The binder, an antibody Fv, covers a surface of a bacterial YgiT-type zinc finger domain-containing protein where strands and a helical stretch form a hydrophobic patch, bordered by charged side chains and an N-terminal loop. All structures and binding effects here are model predictions, and experiments could show something different.

Target: MKCSACQNNMVMKKGTIDLRISEKLCFVRNVSYEECHVCGERVLSPKVSQNIFERIKTRQFIEETVKIPVLDCA

Starting design: VH: QVQLVQSGAEVKKPGASVKVSCKASGYNFTRSYHTWVRQAPGQGLEWMGWILARNGVTNYAQRLQGRVTMTTDTSTSTAYMELRSLRSDDTAVYYCARMQRFEDYFPLYYFDPWGQGTLVTVSS VL: DIQMTQSPSSLSASVGDRVTITCRASQSIYFYLNWYQQKPGKAPKLLISAADFLESGVPSRFSGSGSGTDFTLTISSLQPDDFATYYCQQGTPNSTTFGQGTKLEIK

Predicted starting complex, target first:
């Protein structure tokens, strides 16, 4: 499909993405998405987006603990 | 605060053009999409199109293709909509709104905030 | 284009009533539906995004549900401030469509 930001053709990719829904961070592994080769915009197909959205809402996921560096500018 | 302030009401004759402005404040105008929606008296909302400020890319509603031009001026954080060859059925309130993506990977957008609206009356 | 049909076109209700407004898409729009409230002489205001996400500052008596083609907006206990026209919108990036609106009036 064409990129909404720049109207160039997009290409299919597969990998890990990070989503933020209601300020909650979720990593999605092994997902297919499209990426604009010009501006880097990324989008999930409607079917894939629906599946992920429903799985998050019904808590069909695992939780993992990771260490993340935190910088506090206070 | 995030807000959009539109230019004042206009009265036009058929065949003329109108250009409505929409000044943004409180957010990154250059990285944002802006959309225009009109509403004829007593009628529902009709989407007109959107523009991305950073590169001027537009997408117009098919019914208005050829008559509408949307532009932005990033130095003043102002979006513009021009409608040409006006007809009496173009009489409406014209709204601008910021068009936002619900989440970076989801192809879902919503309009928030909206400008206060600009009445354009086309009468012979 | 995807057609969005709201039901009912208008309704009268009393303060305290539970009100349900429906929106049907002519083809699946997944969860890509937003709800707006518009009072006379004012711009529309976003209430709900992504079918059921209540926007900040919107009273909790508002809720949304649905996916695919059938969606509902519910006001659990109607207040005087809620008398307005409500619009659904399919929020896809290529071409967006609004429902024709549902006018909610005081009985």
């Amino acid at each position: 499909m064409k990129c909404s930001a720049c109207q160039n053709n997009m290409v299919m990719k597969k990998g890990t993405i990070d989503l933020r829904i209601s300020e909650k961070l979720c990593f999605v592994r092994n997902v297919s998405y499209e990426e604009c080769h010009v501006c880097g915009e990324r989008v999930l197909s409607p079917k894939v987006s629906q599946n992920i959205f429903e799985r998050i809402k019904t808590r069909q996921f695992i939780e993992e603990t990771v260490k993340i560096p935190v910088l506090d500018c206070a | 605060q995030v807000q959009l302030v539109q230019s004042g009401a206009e009265v036009k004759k058929p065949g003329a053009s109108v250009k409505v402005s929409c000044k943004a404040s409180g957010y990154n105008f250059t990285r944002s999409y802006h959309t225009w929606v009109r509403q004829a008296p007593g009628q529902g909302l009709e989407w007109m199109g959107w523009i991305l400020a950073r590169n001027g890319v537009t997408n117009y509603a098919q019914r208005l293709q050829g008559r509408v031009t949307m532009t932005t001026d990033t130095s003043t954080s102002t979006a513009y909509m021009e409608l040409r060859s006006l007809r009496s059925d173009d009489t409406a309130v014209y709204y601008c709104a910021r068009m936002q993506r619900f989440e970076d990977y989801f192809p879902l957008y919503y309009f928030d905030p909206w400008g206060q609206g600009t009445l354009v009356t086309v009468s012979s | 284009d995807i057609q969005m049909t709201q039901s009912p076109s208008s309704l009268s209700a009393s303060v305290g009533d539970r009100v349900t407004i429906t929106c049907r898409a002519s083809q699946s729009i997944y969860f890509y539906l937003n709800w707006y409230q518009q009072k006379p002489g004012k711009a529309p205001k976003l209430l709900i995004s992504a079918a059921d996400f209540l926007e900040s500052g919107v009273p909790s008596r508002f809720s949304g549900s649905g996916s695919g083609t059938d969606f509902t907006l519910t006001i659990s206990s109607l207040q005087p401030d809620d008398f307005a026209t409500y619009y659904c919108q399919q929020g896809t990036p290529n071409s967006t469509t609004f429902g024709q609106g549902t006018k909610l009036e005081i009985k």

Numbering is sequential along each chain. Binder residues are marked HC (heavy chain) or LC (light chain), and unmarked residues belong to the target. At the start, HC CDR3 lies across Leu19, Ile21 and the strand leading to Leu44. The other HC loops meet Ala5, while the LC covers the helical stretch from Pro46 to Lys57.

The first mutant combines HC R101G, HC F106L and LC F31I. HC Arg101 forms a salt bridge with Glu41, HC Phe106 packs against Leu19, Ile21, Leu44, Ser49 and Phe53, and LC Phe31 lies on the helix. With these substitutions, affinity will probably fall sharply. No reliable complex emerges, so the loss cannot be traced to any one of them.

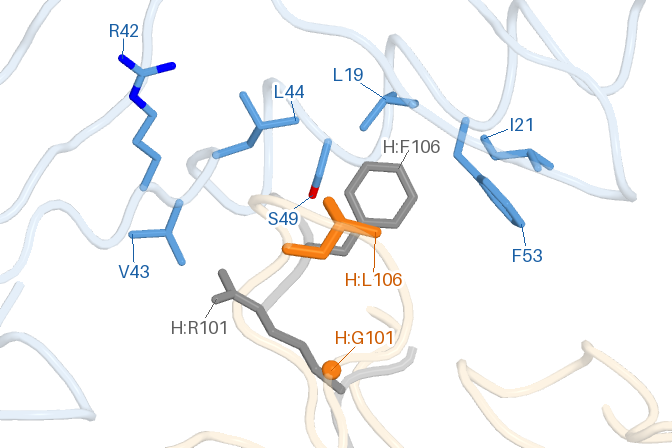
HC F106L and R101G near target Leu19, Arg42 and Phe53, with old side chains gray, new ones orange and target residues blue. These views use one predicted model apiece and draw its polar contacts as dashes; a bond that most other predictions lack is treated as absent in the text.

HC Y33R and V57N replace a tyrosine that hydrogen-bonds to the Ala5 backbone and a valine that only grazes that loop. Modeling suggests that the binder gains affinity, and this becomes the best design so far. HC Arg33 hydrogen-bonds to Ser4 and pairs with Glu41, while HC Asn57 bonds to the Ala5 backbone. Both plausibly suit an edge rich in polar groups.

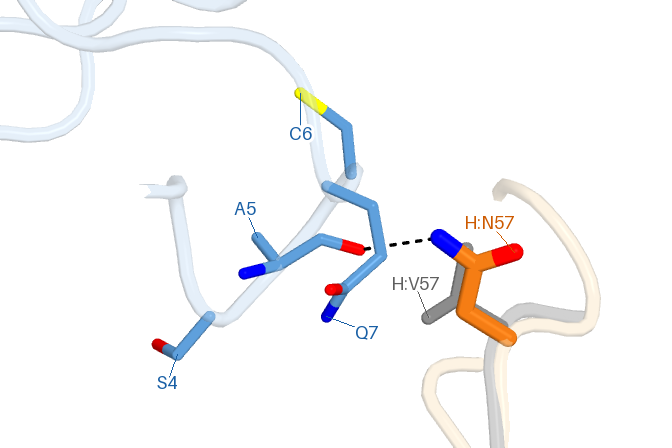
HC V57N beside target Ser4, Ala5, Cys6 and Gln7.

HC R101M and F102L alter an arginine bonded to the Arg42 backbone and a ring resting on Ile21 and Phe53. The mutant is predicted to grip far less firmly than the best design so far. The methionine finds no lasting partner, and the leucine only brushes Phe53. Losing a hydrogen-bond donor and a broad packing surface could each be costly.

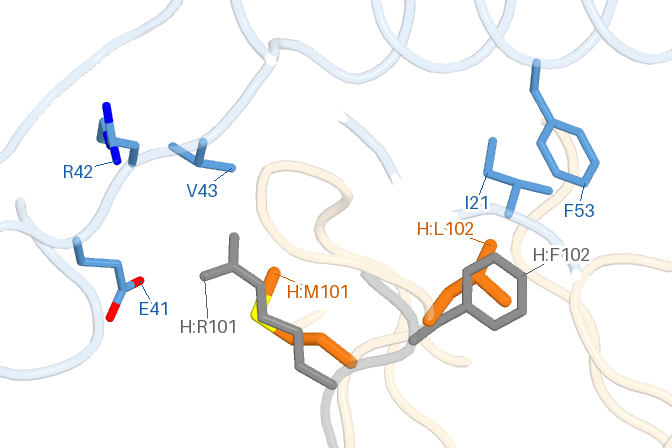
HC R101M and F102L near target Ile21, Arg42 and Phe53.

HC R54L, HC Y105F and LC D52T come next. HC Arg54 hardly reaches the target, and LC Asp52 pairs with Lys57. HC Tyr105 packs on Ile17, Leu19, Tyr33, Arg42 and Leu44, and its backbone bonds to that of Leu44. Affinity will probably decrease. HC Phe105 keeps those contacts, but the salt bridge goes, HC Leu54 has no steady contact, and HC Phe106 leaves Phe53. Which change matters is unclear.

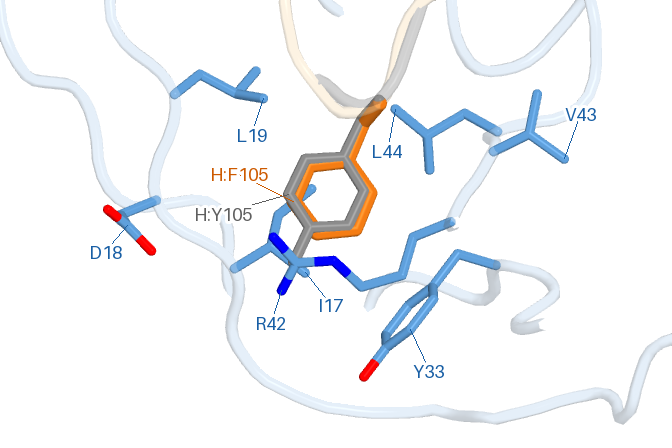
HC Y105F among target Ile17, Leu19, Tyr33, Arg42 and Leu44.

HC L52Y, D104G and Y105H change a leucine on Ala5, an aspartate skimming Arg42, and the same well-packed tyrosine. Modeling suggests a large loss of affinity, and it cannot place the binder with confidence. Crowding near Ala5 or a floppier CDR3 could contribute, though no contacts are available to tell.

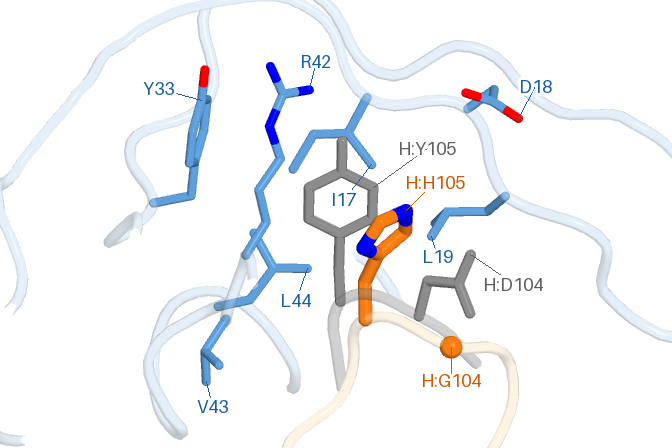
HC Y105H and D104G near target Ile17, Leu19 and Arg42.

HC P107L and LC Y32F replace a proline on Val43 and a tyrosine that packs on Pro46 and hydrogen-bonds to Ser49. The pair is predicted to grip more firmly and is carried forward. HC Leu107 reaches Met1 as well as Val43, and LC Phe32 stays on Pro46. Better nonpolar packing may outweigh the lost bond to Ser49.

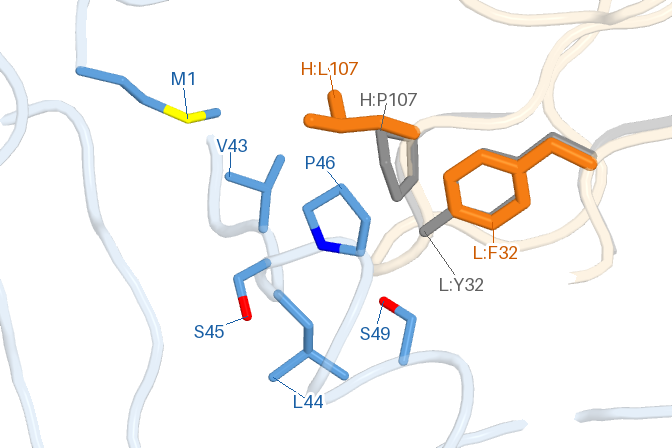
HC P107L and LC Y32F near target Met1, Val43, Pro46 and Ser49.

HC E103A, LC L33F and LC D52T involve a glutamate lying on Leu19, a leucine with no steady target contact, and the partner of Lys57. Affinity will probably increase, making this the best design so far. The new side chains make little or no contact, but HC Arg101 bonds to the Arg42 backbone and LC Phe32 packs on Ser49. Removing a charge from beside hydrophobic Leu19 may help, and the Lys57 salt bridge appears dispensable.

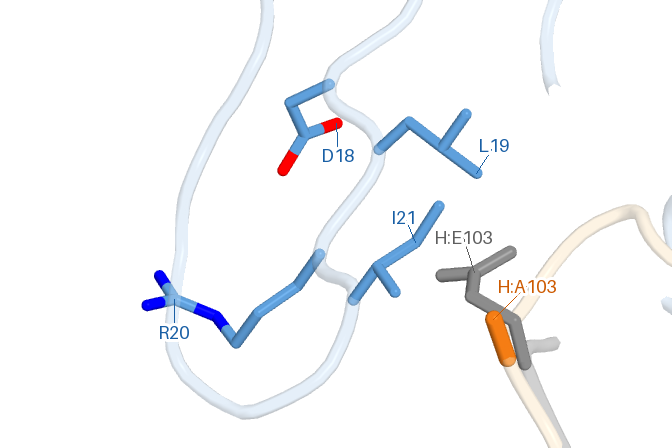
HC E103A beside target Leu19, Arg20 and Ile21.

HC R101Y, HC L107R and LC F31N replace the arginine holding Glu41 and Arg42, the leucine on Val43, and the ring spanning Ser49, Gln50 and Phe53. In the model, the binder loses much of its affinity. HC Arg107 still packs on Val43, but HC Tyr101 merely grazes Ser4 and LC Asn31 keeps only Gln50. The lost salt bridge and reduced helix coverage are likely causes.

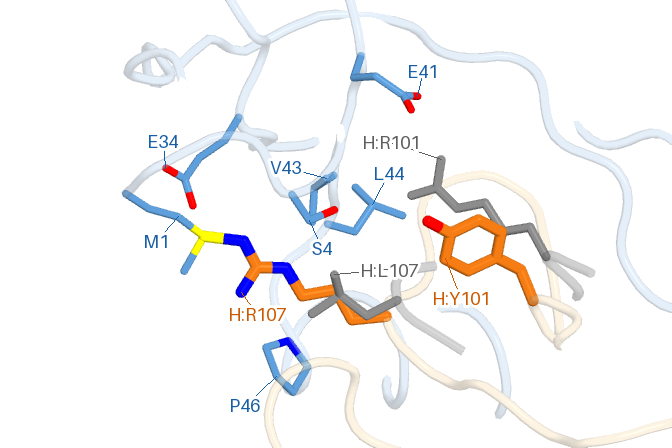
HC L107R and R101Y near target Ser4, Glu41 and Val43.

HC R33V, L52I and L107M change the residues touching Ser4, Ala5 and Val43, respectively. The resulting binder is expected to hold less firmly. The isoleucine and methionine preserve their predecessors' packing, whereas valine cannot hydrogen-bond to Ser4 through its side chain and loses steady contact. That makes HC R33V the likeliest cause.

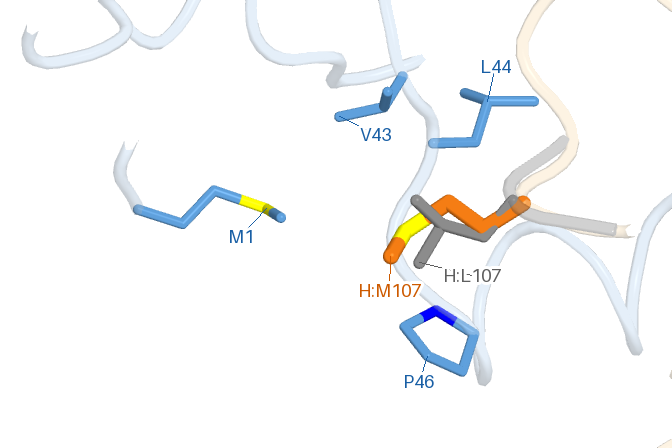
HC L107M near target Met1, Val43 and Pro46.

HC Y105R, HC F106L and LC F53I remove the two central CDR3 rings and an LC ring covering Ile21, Ser22 and Phe53. Affinity will probably drop steeply. HC Arg105 keeps most of the packing and gains a salt bridge with Asp18, but both HC Leu106 and LC Ile53 miss Ile21. Thinner coverage of the hydrophobic patch may outweigh the new charge pair.

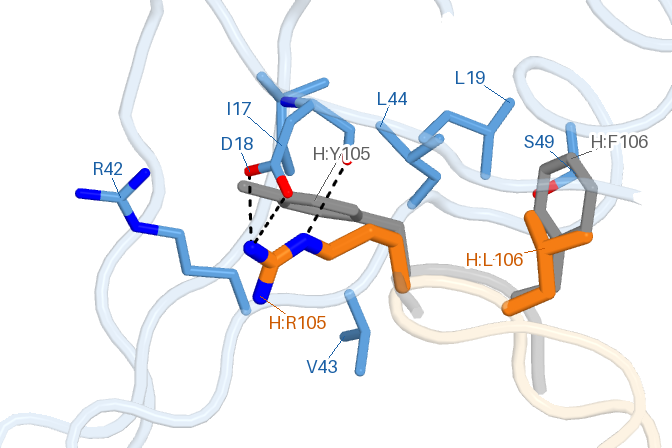
HC Y105R and F106L near target Asp18, Leu19 and Leu44.

HC Y105F and LC T52S alter the tyrosine, now hydrogen-bonded to Arg42, and a threonine lightly touching Phe53 and Lys57. Modeling suggests that affinity is roughly retained, and the mutant is not kept. HC Phe105 preserves the packing and backbone bond, while LC Ser52 bonds to Lys57. Either the tyrosine hydroxyl matters little or the new bond offsets its loss.

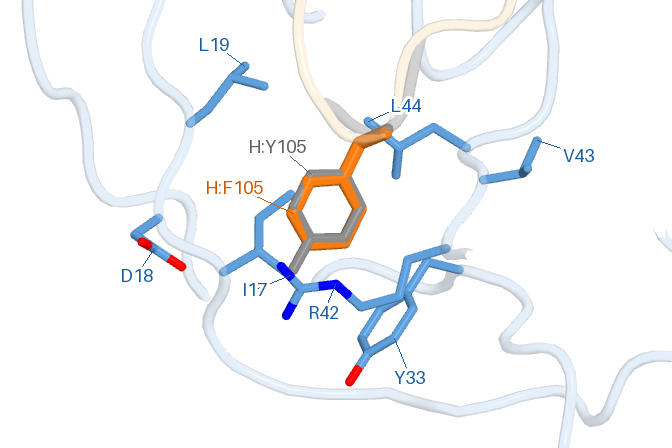
HC Y105F among target Ile17, Leu19, Arg42 and Leu44.

HC N55I, F106Q and L107M replace an asparagine bonded to the Ala5 backbone, the ring in the hydrophobic patch, and the leucine on Val43. The predicted grip is far weaker. The methionine extends to Met1 and Pro46, but the isoleucine loses the Ala5 bond and the glutamine retains only a hydrogen bond to Ser49. An amide is probably a poor cover for this nonpolar surface.

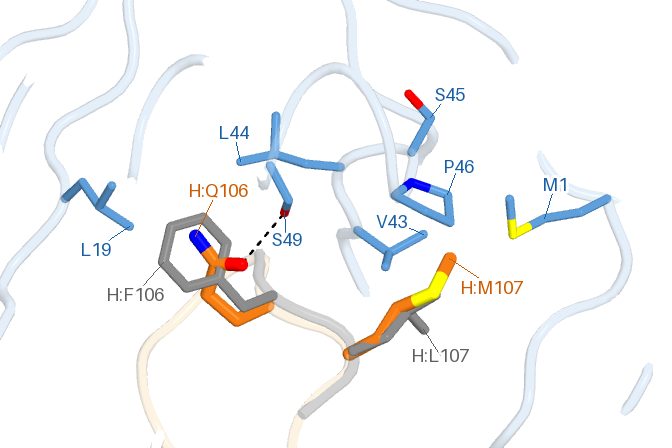
HC F106Q and L107M near target Leu19, Val43 and Ser49.

HC F106I and LC F31K change the rings on the hydrophobic patch and the neighboring helix. Affinity will probably decrease greatly. HC Ile106 reaches Phe53 but misses Ile21, and LC Lys31 trades Ser49 for Glu54. The HC also loses contacts with Ser4 and Ala5, suggesting that the whole binder shifts when these flat side chains go.

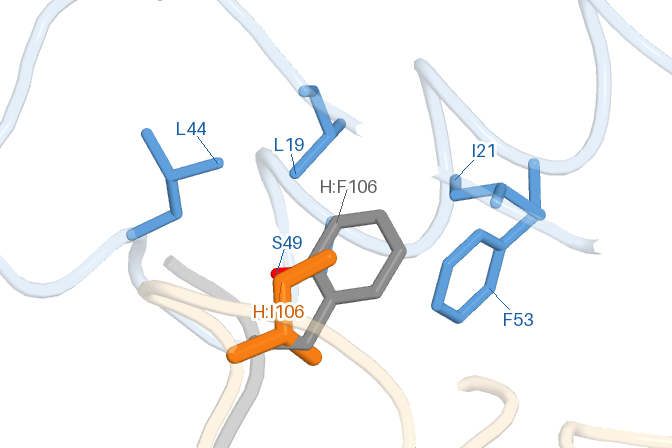
HC F106I among target Leu19, Ile21, Leu44 and Phe53.

HC Y105K and LC P93D replace the tyrosine between Ile17 and Leu44 and a proline on Ser4. The model shows about the same affinity, so the best design so far stands. HC Lys105 keeps the Leu44 backbone bond, packs on Ile17 and Arg42, and pairs with Asp18, while LC Asp93 bonds to Ser4. A long aliphatic stem with a charged tip can apparently stand in for the ring.

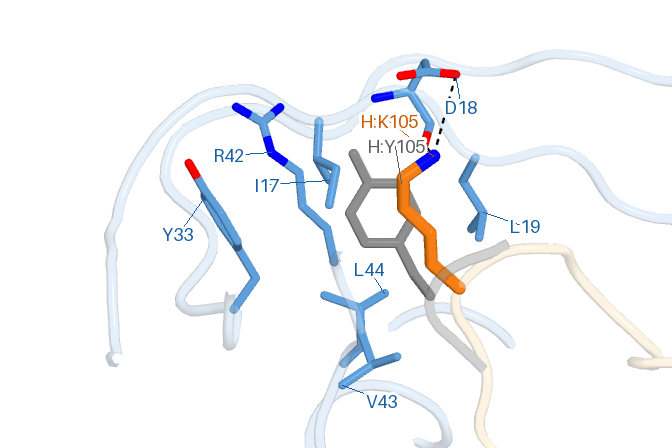
HC Y105K near target Ile17, Asp18, Arg42 and Leu44.

HC L52T, N55D and F106W change two residues holding Ala5 and the central phenylalanine. This mutant is expected to grip far less firmly. The threonine and aspartate hardly touch the loop, and HC Arg33 loses Ser4. Tryptophan still covers the patch, but HC Phe102 leaves Phe53. The released loop and the bulkier ring are both plausible causes.

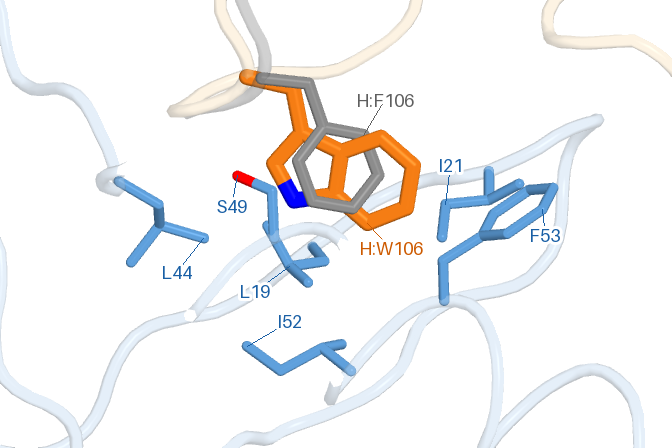
HC F106W among target Leu19, Ile21, Leu44 and Phe53.

HC R101K, HC F106P and LC F53W alter the partner of Glu41 and two rings that meet Ile21. Affinity will probably fall a long way. The modeled complex is too uncertain to read. Lysine preserves the charge, but proline removes a ring and restricts the CDR3 backbone, which may disrupt the loop's fit.

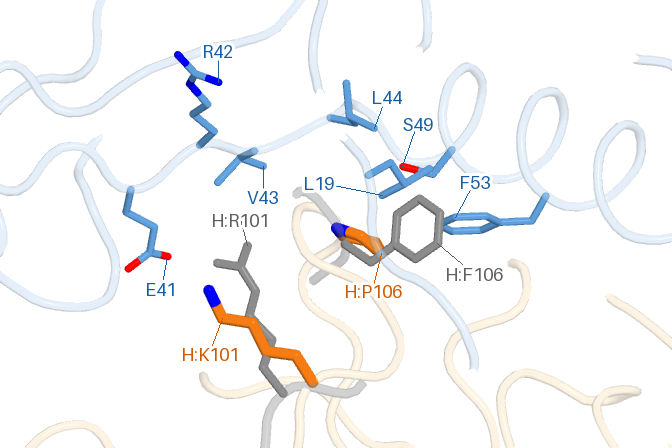
HC R101K and F106P near target Leu19, Glu41 and Leu44.

LC F32Y and F53S change one ring on Pro46 and Ser49 and another on Ile21, Ser22 and Phe53. Modeling suggests little change in affinity, and neither is adopted. LC Tyr32 stays on Pro46, while LC Ser53 gives up nearly all contact. HC Phe106 now reaches Phe53 and LC Ser67 bonds to Gln50, which may compensate.

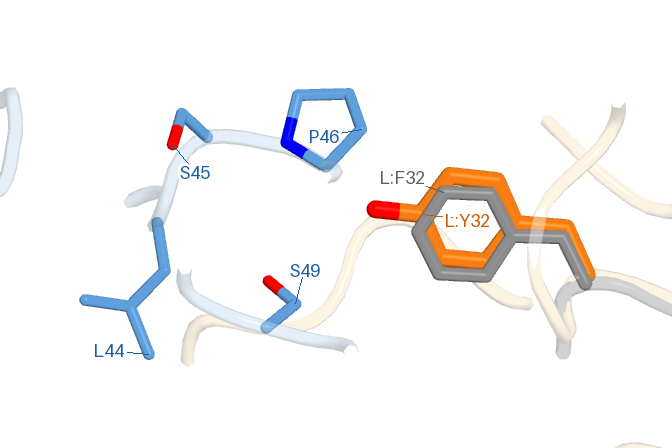
LC F32Y beside target Pro46 and Ser49.

HC F106K and LC Y30I replace the central phenylalanine and a tyrosine lying on Pro46, Lys47 and Gln50. They yield a binder with a far weaker predicted grip and no dependable placement on the target. Burying a charge among Leu19, Ile21 and Leu44 would be costly, although the lost tyrosine may also matter.

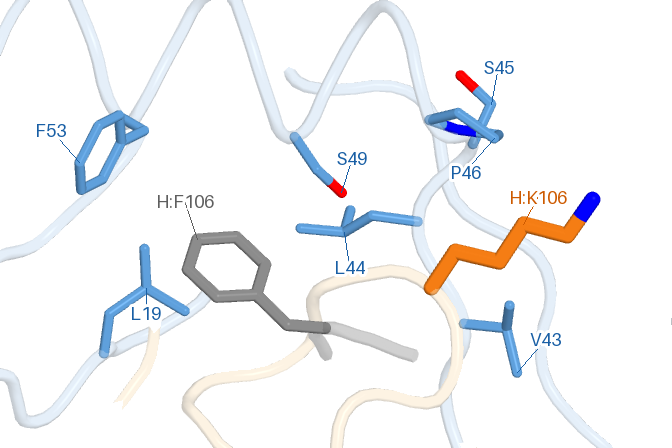
HC F106K near target Leu19, Leu44 and Phe53.

The best design overall carries HC Y33R, V57N, E103A and P107L with LC Y32F, L33F and D52T. Its interface is modeled with confidence, and its predicted binding is far better than that of the starting design.

Final design: VH: QVQLVQSGAEVKKPGASVKVSCKASGYNFTRSRHTWVRQAPGQGLEWMGWILARNGNTNYAQRLQGRVTMTTDTSTSTAYMELRSLRSDDTAVYYCARMQRFADYFLLYYFDPWGQGTLVTVSS VL: DIQMTQSPSSLSASVGDRVTITCRASQSIYFFFNWYQQKPGKAPKLLISAATFLESGVPSRFSGSGSGTDFTLTISSLQPDDFATYYCQQGTPNSTTFGQGTKLEIK

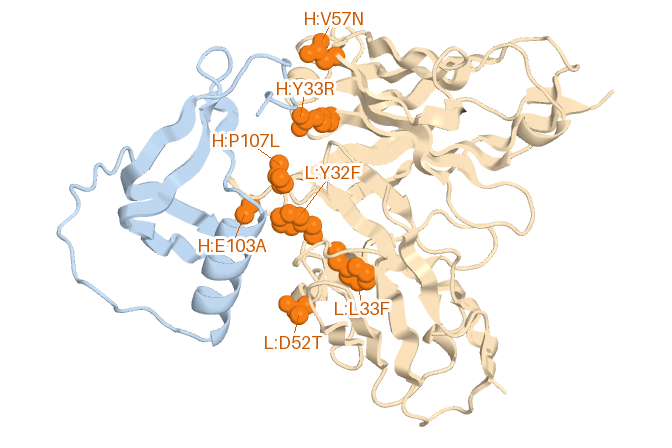
The final complex, with the target pale blue, the binder pale orange and side chains that differ from the start as orange spheres.

The predictions favor a binder that covers Leu19, Ile21 and Leu44 with phenylalanine at HC 106 and engages Glu41 and the Arg42 backbone with arginine at HC 101. Every mutant altering either position fares far worse, although each carries other substitutions too. Aromatic rings at HC 102 and LC 30 to 32 suit the helical face, and a nonpolar side chain at HC 107 suits Val43. Around Ser4 and Ala5, the model prefers hydrogen-bond donors: HC Arg33, Asn55 and Asn57.

HC 105 appears more tolerant, accepting tyrosine, phenylalanine or lysine with the Leu44 backbone bond intact. LC 53 can be small, and acidic residues at HC 103 and LC 52 seem unnecessary. The predictions argue against putting polar or charged groups into the hydrophobic patch, shrinking the rings at HC 106 and LC 31, or giving up the hydrogen bonds to the N-terminal loop.